# A nanobody against an ArsR-type helix-turn-helix protein

The starting design is a 122-residue nanobody that sits against an HTH arsR-type domain-containing protein from Micrococcales, using both its framework and its complementarity-determining loops (CDRs). All structures and outcomes here are computed predictions; no binding was measured.

Target sequence, possibly one domain of the protein: MVFGANPLRGAIIRLLALNPEGMTSGAIQRELNTTYQTVFRHLQEMESTGIVTSDAGEKRQGQRVIYVLDSSALRAALHGYEAYLLGG

Starting nanobody: QVQLVESGGGVVQAGGSLRLSCAASGSISGANIEAWYRQAPGNVRRLVAAISSTGIVINYEDSVRGRFTISRDNAENTVSLQMNSLKPEDTAIYYCNVFDPRFFPTGTSGSWGQGTQVTVSS

Computed backbone of the complex, before any changes:
């Protein structure tokens, strides 16, 4: 794995980038042929960093949560990781 | 474990200024990315500004560029957001976030504060 990166996390980010309107965790799970628990864990972790955001706070009971990539936050994270790798 | 406490929110007239501050308690490694996000009613939380641990500004949201300034004070272990020329559309809960980008590819490293309300009246 390049840089020790998790391939599934990268795949989730790519899916959200290709779907700027957002996706449910179920849609992501089906596209990547993986488990709900695994997708949910990655989404929760990425929400903790701000790279992924959701409408969970605005949803009504029974509505599915939509996850959206914050591309500006992703760029900030990549700049920070690059700086770290190069000695910064 | 990092605890973040935002302060400086309040009610201000359009055209006014506020300075938000985020104090970190606990251990923060030297490679962190620090950021301010905001969430307006009915919207998802979005990045406002980000700064590196060395004080280099990484990004501003287009709508705040030239009006808001993110800065950090290494001695005080705080990050601040100076908000000038405030508009009613800046009304939101503002959140501080810190994460270590070294763990971005493989794990979780982010922490959020509880948020501070900024209300800009016309």
């Amino acid at each position: 794995m390049v840089f020790g990166a998790n391939p599934l996390r990268g795949a989730i980010i790519r899916l959200l980038a290709l779907n700027p309107e957002g996706m449910t965790s179920g849609a992501i799970q089906r596209e990547l042929n993986t488990t709900y628990q695994t997708v949910f864990r990655h989404l929760q972790e990425m929400e903790s960093t701000g790279i992924v955001t959701s409408d969970a706070g605005e949803k009504r009971q029974g509505q599915r949560v939509i996850y959206v990539l914050d591309s500006s936050a992703l760029r900030a994270a990549l700049h920070g990781y690059e700086a770290y790798l190069l000695g910064g | 474990q990092v605890q973040l406490v935002e302060s400086g929110g309040g009610v201000v007239q359009a055209g006014g200024s506020l300075r938000l501050s985020c104090a970190a308690s606990g251990s923060i490694s030297g490679a962190n990315i620090e950021a301010w996000y905001r969430q307006a009613p009915g919207n998802v939380r979005r990045l406002v500004a980000a700064i590196s641990s060395t004080g280099i500004v990484i990004n501003y949201e287009d709508s705040v560029r030239g009006r808001f300034t993110i800065s950090r004070d290494n001695a005080e272990n705080t990050v601040s957001l100076q908000m000038n020329s405030l508009k009613p559309e800046d009304t939101a809960i503002y959140y501080c976030n810190v994460f270590d980008p070294r763990f971005f590819p493989t794990g979780t490293s982010g922490s959020w504060g509880q948020g501070t309300q900024v209300t800009v009246s016309s």

Numbering runs sequentially along each chain, without an antibody scheme, and residues are the nanobody's unless assigned to the target.

Framework residues Tyr37, Val44, Arg45 and Trp112 meet the target between Glu47 and Asp55, while Leu47 reaches target Asp70 and Ser72. Ile33 in CDR1 and Ile58 in CDR2 lie against the target helix that carries Ala76 and Tyr84. CDR3 spans both surfaces, with Asn97 hydrogen-bonded to the backbone of target Ser48, and Phe99 and Phe104 providing aromatic packing.

## CDR3 and the base of CDR2

Problem: A colleague expects p.Gly107Asp with p.Thr108His to bind more poorly than the starting design. Does the prediction agree?

Solution: Yes, predicted binding is weaker. These CDR3 positions originally only graze target Arg9, Glu45 and Ser48, and the variant cannot be placed reliably. Larger side chains or the loss of glycine's flexibility may disturb the loop, but the contacts do not settle it.

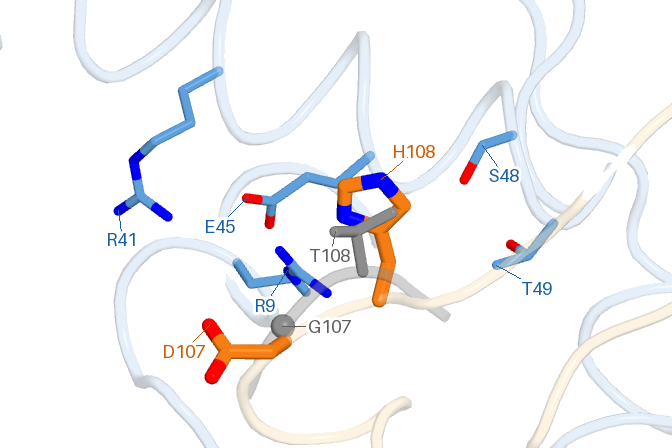
Substitutions p.Gly107Asp and p.Thr108His near target Arg9, Glu45 and Ser48, with old side chains gray, new ones orange and target residues blue. In every panel, a dashed line is a polar contact in that particular model; the text follows the consensus of the predictions, so the two can differ.

Problem: Is the nanobody a worse binder after p.Ala50Asp?

Solution: Yes, it is predicted to bind far worse. Ala50 in CDR2 lightly brushes target Ala76, and with aspartate no dependable complex emerges. A carboxylate probably pays heavily for losing water beside this nonpolar residue.

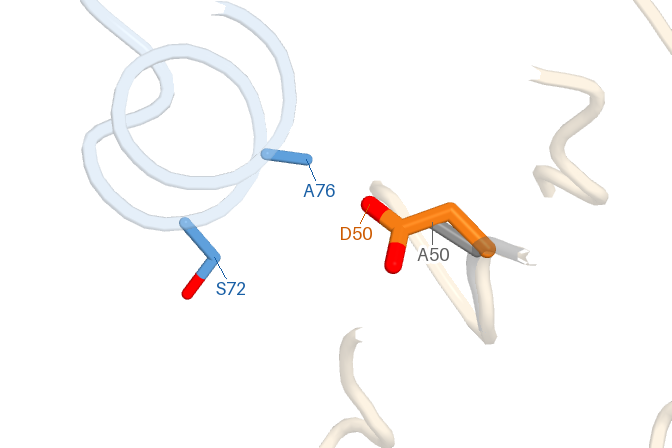
The p.Ala50Asp variant laid onto the earlier pose, beside target Ser72 and Ala76.

Problem: Briefly, what do p.Arg102Asn and p.Thr108Ala do to binding?

Solution: They impair it in the model. Arg102 originally rests against target Tyr84, while Thr108 skims target Glu45 and Ser48. The shorter asparagine may lose the tyrosine contact, although the variant's placement is uncertain and either substitution could be responsible.

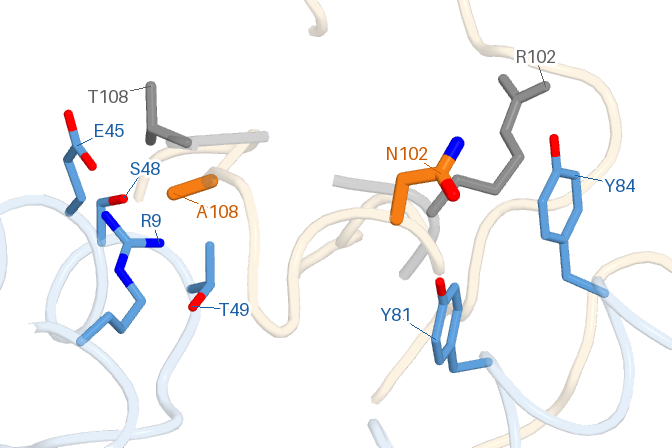
Substitutions p.Arg102Asn and p.Thr108Ala, with target Glu45, Ser48 and Tyr84.

Problem: Is it true, as a colleague thinks, that p.Arg102Val with p.Phe104Gly weakens binding?

Solution: Yes, predicted binding falls sharply. Phe104 nestles among target Ile51, Leu74, Ala77 and Leu78, and the variant finds no convincing fit. Glycine plausibly empties that hydrophobic patch and loosens the loop, though the valine may also contribute.

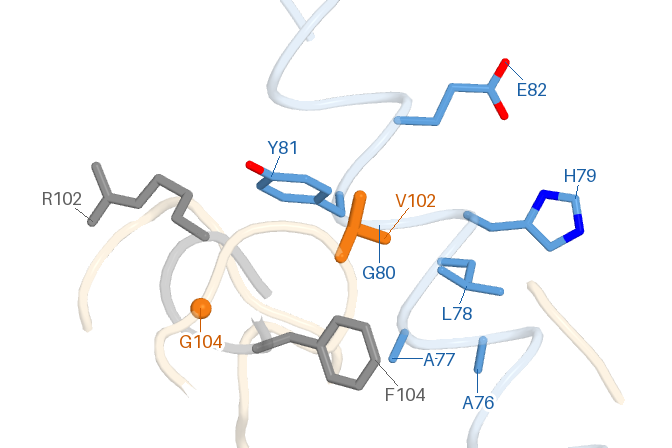
The p.Arg102Val and p.Phe104Gly variant laid onto the earlier pose, near target Ala77, Leu78 and Tyr81.

Problem: Does the nanobody bind worse after p.Thr108Ile and p.Ser111Asp?

Solution: Yes, far worse by prediction, so the starting design remains the best so far. Both original CDR3 residues make glancing contact with target Ser48, and the variant has no reliable orientation. Such faint contacts do not explain so large a loss.

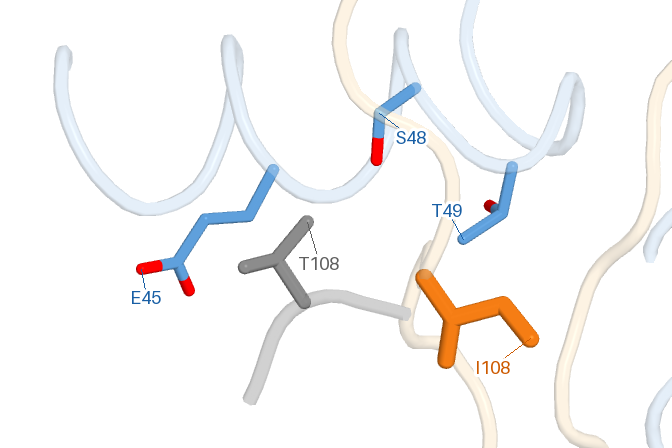
Substitution p.Thr108Ile laid onto the earlier pose, beside target Glu45, Ser48 and Thr49.

## Along the target helix from Ala76 to Tyr84

Problem: In short, how does p.Ile58Leu affect binding?

Solution: It greatly improves predicted binding and is carried forward. Leu58 keeps isoleucine's packing against target Ala76 and His79, adds target Gly80, and hydrogen-bonds through its backbone to target His79. Nearby, Asn59 gains a bond to the backbone of target Ser72 and Ile33 reaches target Ala77, while Pro101 leaves target Gly80. Moving the side chain's branch one carbon outward seems to let CDR2 settle more snugly on the helix.

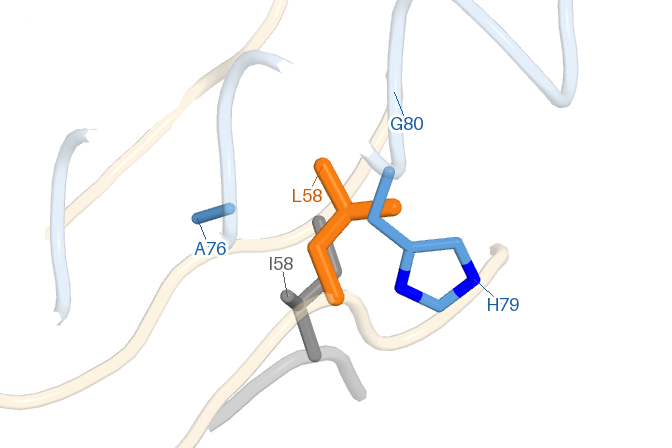
Substitution p.Ile58Leu against target Ala76, His79 and Gly80.

Problem: A colleague suspects that p.Ile33Met with p.Val57Gln binds more poorly than the best design so far. What is your opinion?

Solution: Predicted binding is comparable, and neither is kept. Met33 retains target Ala77 and trades target Gly80 for Ala76, while position 57 in CDR2 only grazes target His79 either way. Elsewhere, a new hydrogen bond from Tyr37 may offset packing lost by Ala31 and Pro101.

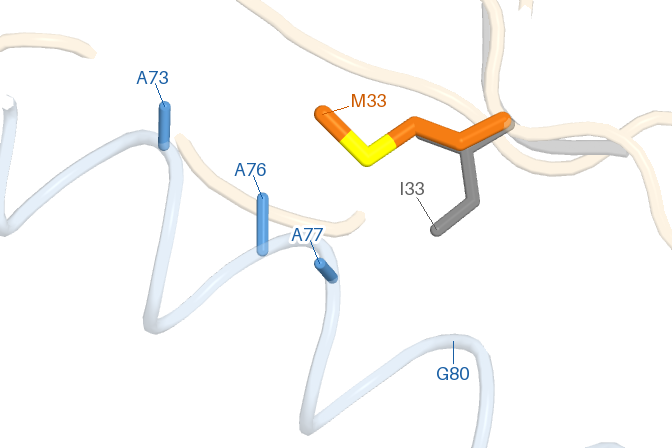
Substitution p.Ile33Met beside target Ala76, Ala77 and Gly80.

Problem: Is the nanobody a worse binder after p.Arg102His?

Solution: No, it is expected to bind about the same, and Arg102 stays. Histidine preserves the packing against target Tyr84, hydrogen-bonds to it and also reaches target Tyr81. However, Phe104 loses target Ile51, so gains and losses within the loop may cancel.

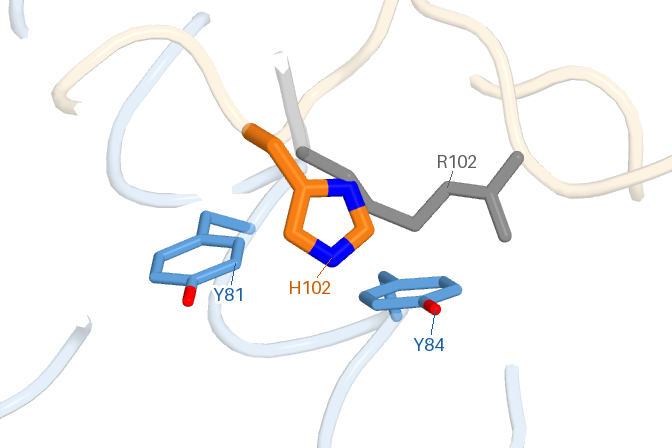
Substitution p.Arg102His with target Tyr81 and Tyr84.

Problem: Briefly, what becomes of binding with p.Leu58Arg and p.Gly107Arg?

Solution: It is severely impaired in the model. Leu58 fits against target Ala76, His79 and Gly80, and Gly107 lies near target Arg9; the new contacts cannot be assigned with confidence. One arginine may spoil the helix packing, and the other may crowd the loop or repel target Arg9.

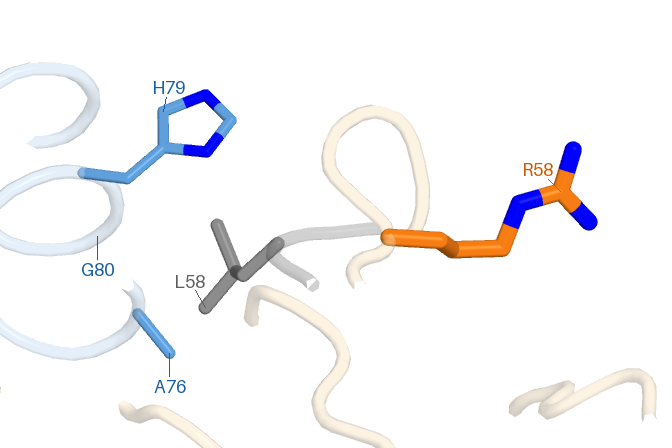
Substitution p.Leu58Arg laid onto the earlier pose, against target Ala76, His79 and Gly80.

## CDR3 and position 58 of CDR2

Problem: Would you agree with a colleague that p.Arg102Val with p.Phe104His weakens binding?

Solution: Yes, computed binding is weaker. In the best design so far, Phe104 lies against target Ile13 and Ile51 and bonds through its backbone to target Arg9. His104 merely brushes target Met1, while position 102 shifts from target Tyr84 to Tyr81 and Asn97 loses its hydrogen bond. The more polar ring probably suits this hydrophobic surface less well, though its effect is not isolated.

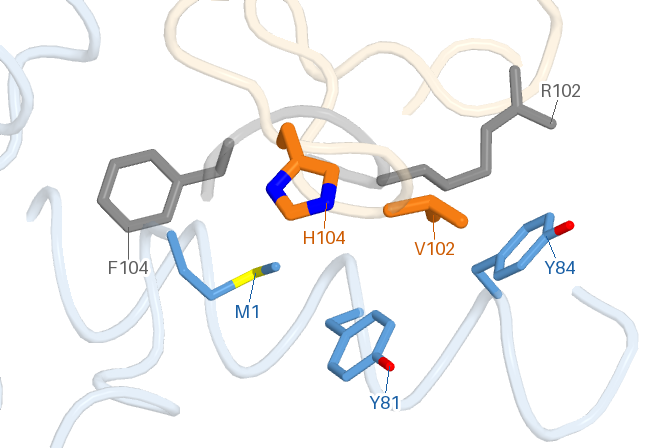
Substitutions p.Arg102Val and p.Phe104His near target Met1, Tyr81 and Tyr84, with the old binder laid onto the new pose.

Problem: Is binding worse after p.Asn97Asp and p.Gly107Asp?

Solution: Yes, the predicted loss is large. Asn97 hydrogen-bonds to the backbone of target Ser48, and aspartate lacks its amide donor. That could matter, but the variant yields no trustworthy arrangement, and Asp107 also appears in an earlier weakened variant.

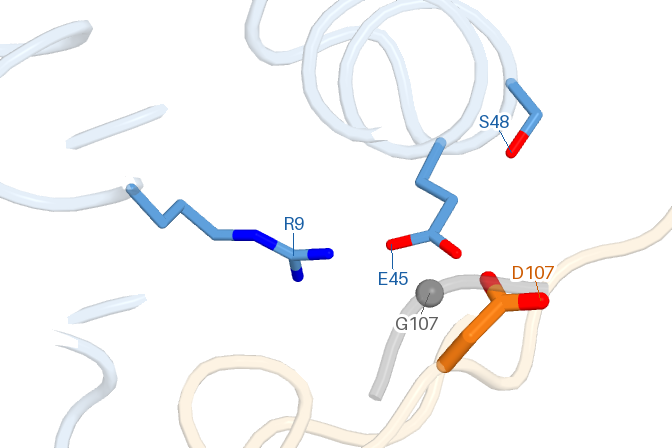
Substitution p.Gly107Asp near target Arg9, Glu45 and Ser48.

Problem: How do p.Leu58Val and p.Phe104Tyr affect binding?

Solution: They strongly impair predicted binding. Valine shortens the side chain facing target Ala76, His79 and Gly80, while tyrosine adds a hydroxyl to a ring that sat against target Ile13 and Ile51. Either could upset a close fit, but the complex is too uncertain to show which.

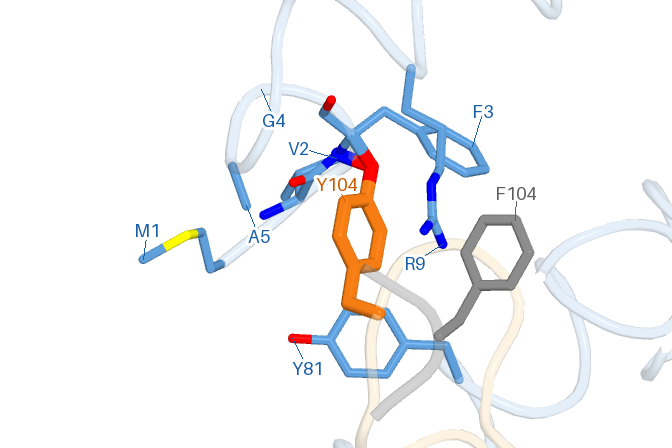
Substitution p.Phe104Tyr with target Phe3, Arg9 and Tyr81.

Problem: A colleague thinks p.Leu58Val with p.Asn97Arg binds more poorly than the best design so far. Is that so?

Solution: Yes, much more poorly in the model. Val58 still meets target Ala76 and His79 but loses target Gly80 and the backbone hydrogen bond. Arg97 keeps the bond to target Ser48. This suggests that valine is too short, although arginine's bulk and charge may also cost something.

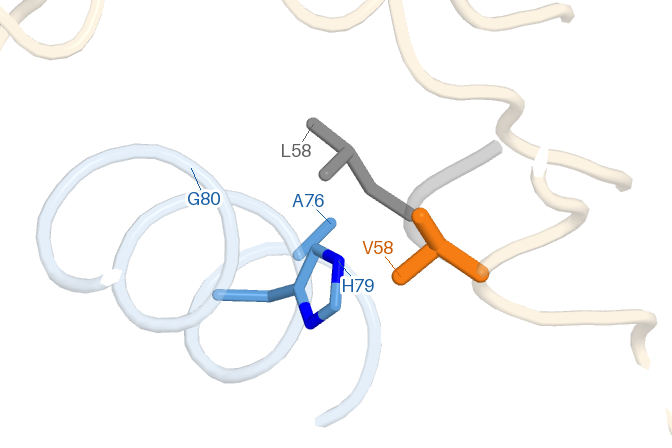
Substitution p.Leu58Val against target Ala76, His79 and Gly80.

Problem: Is the nanobody a worse binder after p.Arg102Val and p.Pro105Leu?

Solution: No, it is predicted to bind better, and both join Leu58. Val102 keeps the contact with target Tyr84, while position 105 moves from target Ala5 to Gly4 and Tyr81. Phe103 gains packing and a backbone hydrogen bond with target Arg9, although Phe104 leaves target Ile51. Replacing the rigid proline may let the loop reseat, but neither substitution is tested alone.

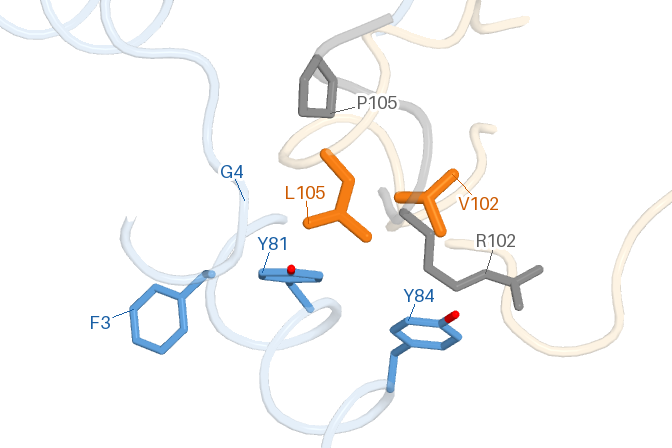
Substitutions p.Arg102Val and p.Pro105Leu near target Gly4, Tyr81 and Tyr84, with the old binder laid onto the new pose.

## CDR1 alongside CDR3

Problem: Briefly, what do p.Ala31His and p.Thr108Gly do to binding?

Solution: They improve it in the model, and both are carried forward. His31 in CDR1 rests against target Tyr84, as alanine did. Where Thr108 only skimmed the surface, Gly108 makes a backbone hydrogen bond to target Glu45, which Phe103 now also contacts. Glycine may allow a closer approach, though the gain belongs to the pair.

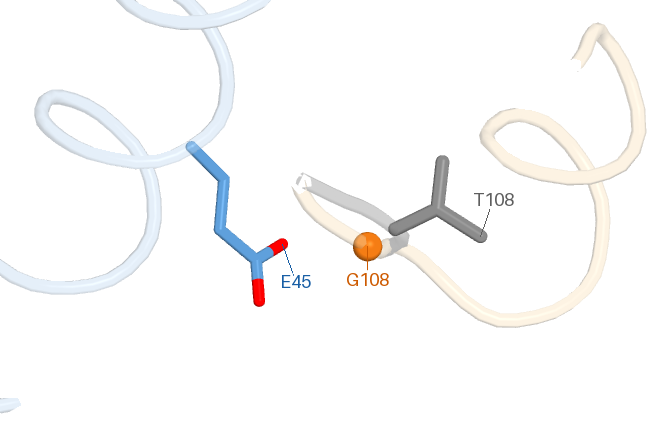
Substitution p.Thr108Gly beside target Glu45.

Problem: Is it true, as a colleague believes, that p.His31Trp with p.Ile33Leu weakens binding?

Solution: Yes, predicted binding drops. Trp31 keeps target Tyr84, adds target Gly80 and bonds to the backbone of target Gly88, while Leu33 exchanges target Gly80 for Ala76. The interface gains contacts overall, so they do not explain the decline.

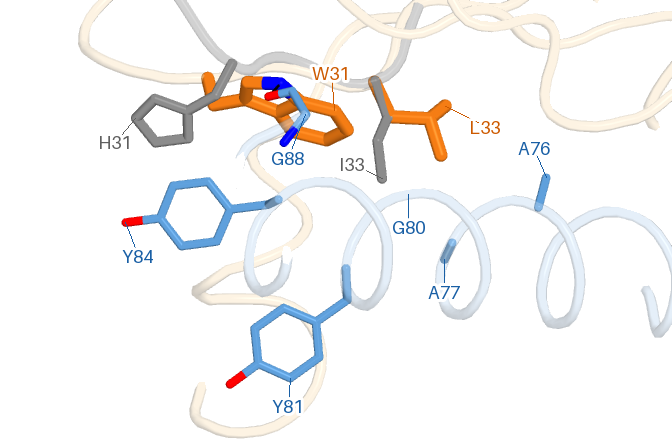
Substitutions p.His31Trp and p.Ile33Leu, with target Ala76, Gly80, Tyr84 and Gly88.

Problem: Does p.Leu105Arg make a worse binder than the best design so far?

Solution: Yes, it is expected to bind worse. Leucine packs against target Gly4 and Tyr81, whereas arginine only grazes target Thr49. The loop gains some contacts, but Pro101 loses target Tyr84 and Phe103 loses its bond to target Arg9. This single substitution suggests that position 105 prefers a nonpolar side chain.

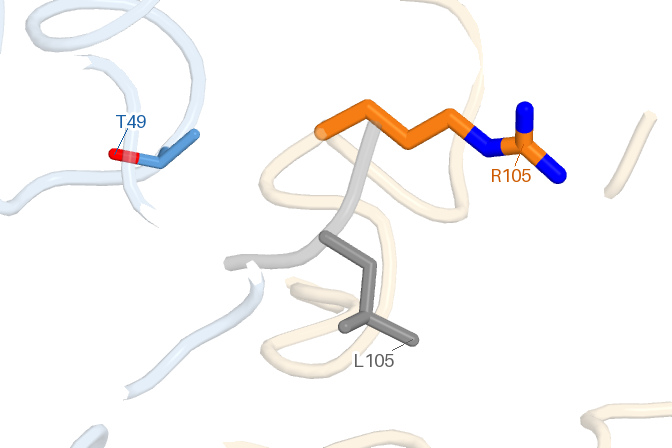
Substitution p.Leu105Arg near target Thr49, with the old binder laid onto the new pose.

Problem: In short, how do p.Val102Met and p.Ser111Asn affect binding?

Solution: They have little predicted effect and are not kept. Methionine lies against target Tyr84 as valine does, and position 111 still scarcely reaches target Ser48. Both sites appear to tolerate these uncharged replacements.

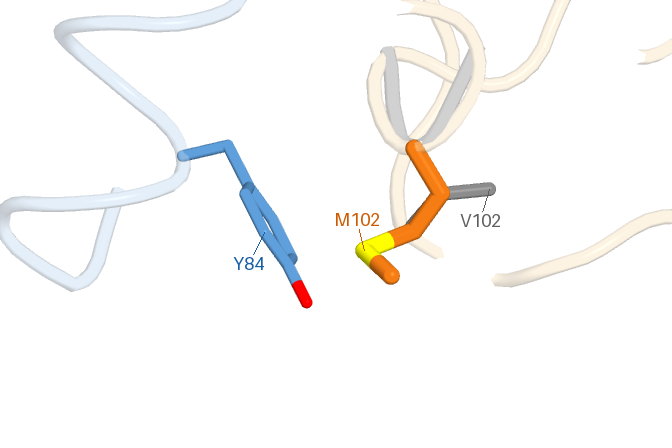
Substitution p.Val102Met against target Tyr84.

Problem: A colleague expects poorer binding from p.Ile33Trp with p.Leu105Ile. Do you agree?

Solution: Yes, modelled binding is far poorer. Ile33 fits against target Ala77 and Gly80, but tryptophan holds no stable contact, perhaps because it is too bulky. Ile105 keeps target Tyr81 and loses target Gly4, so it may share the blame.

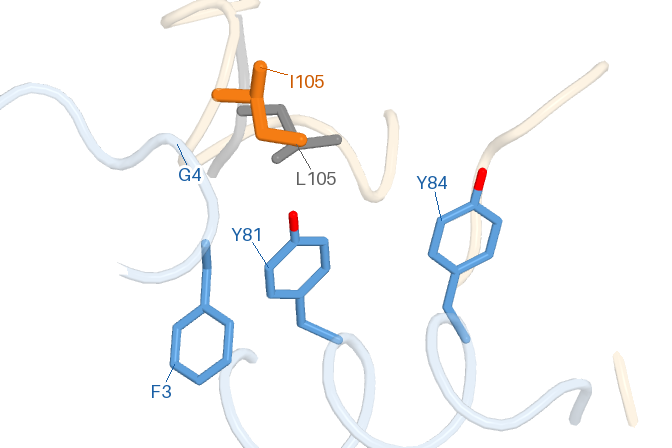
Substitution p.Leu105Ile near target Gly4 and Tyr81.

## The whole interface

The best design overall carries p.Ala31His, p.Ile58Leu, p.Arg102Val, p.Pro105Leu and p.Thr108Gly. It is predicted to bind far better than the start, with a confidently modelled interface.

Final nanobody: QVQLVESGGGVVQAGGSLRLSCAASGSISGHNIEAWYRQAPGNVRRLVAAISSTGIVLNYEDSVRGRFTISRDNAENTVSLQMNSLKPEDTAIYYCNVFDPVFFLTGGSGSWGQGTQVTVSS

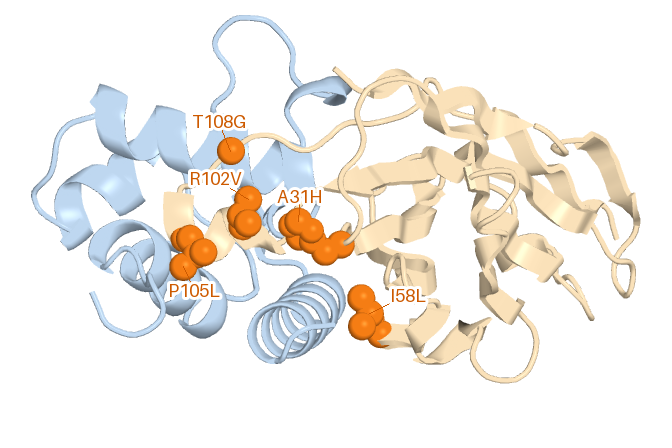
The final complex, with the target pale blue, the binder pale orange and side chains that differ from the start as orange spheres.

The predictions favor medium-sized nonpolar side chains against target Ala76, Ala77 and Gly80, whose small size leaves the helix open to close packing. Leucine at position 58 has the clearest support, and isoleucine suits position 33, where methionine appears tolerable.

In CDR3, they favor phenylalanine at 104 and leucine at 105, both against target Tyr81, with further packing from Phe99 and Phe103. Position 102 accepts varied side chains beside target Tyr84, while His31 and Gly108 are supported as a pair. Tyr37, Asn97 and Trp112 hydrogen-bond to the target backbone from Glu47 to Thr49, and framework residues 44 to 47 extend the interface.

The predictions disfavor aspartate at 50 and arginine at 105. On the less direct evidence of paired substitutions, they also argue against valine or arginine at 58, tryptophan at 33, replacing Phe104, and adding charge at 97, 107 or 111.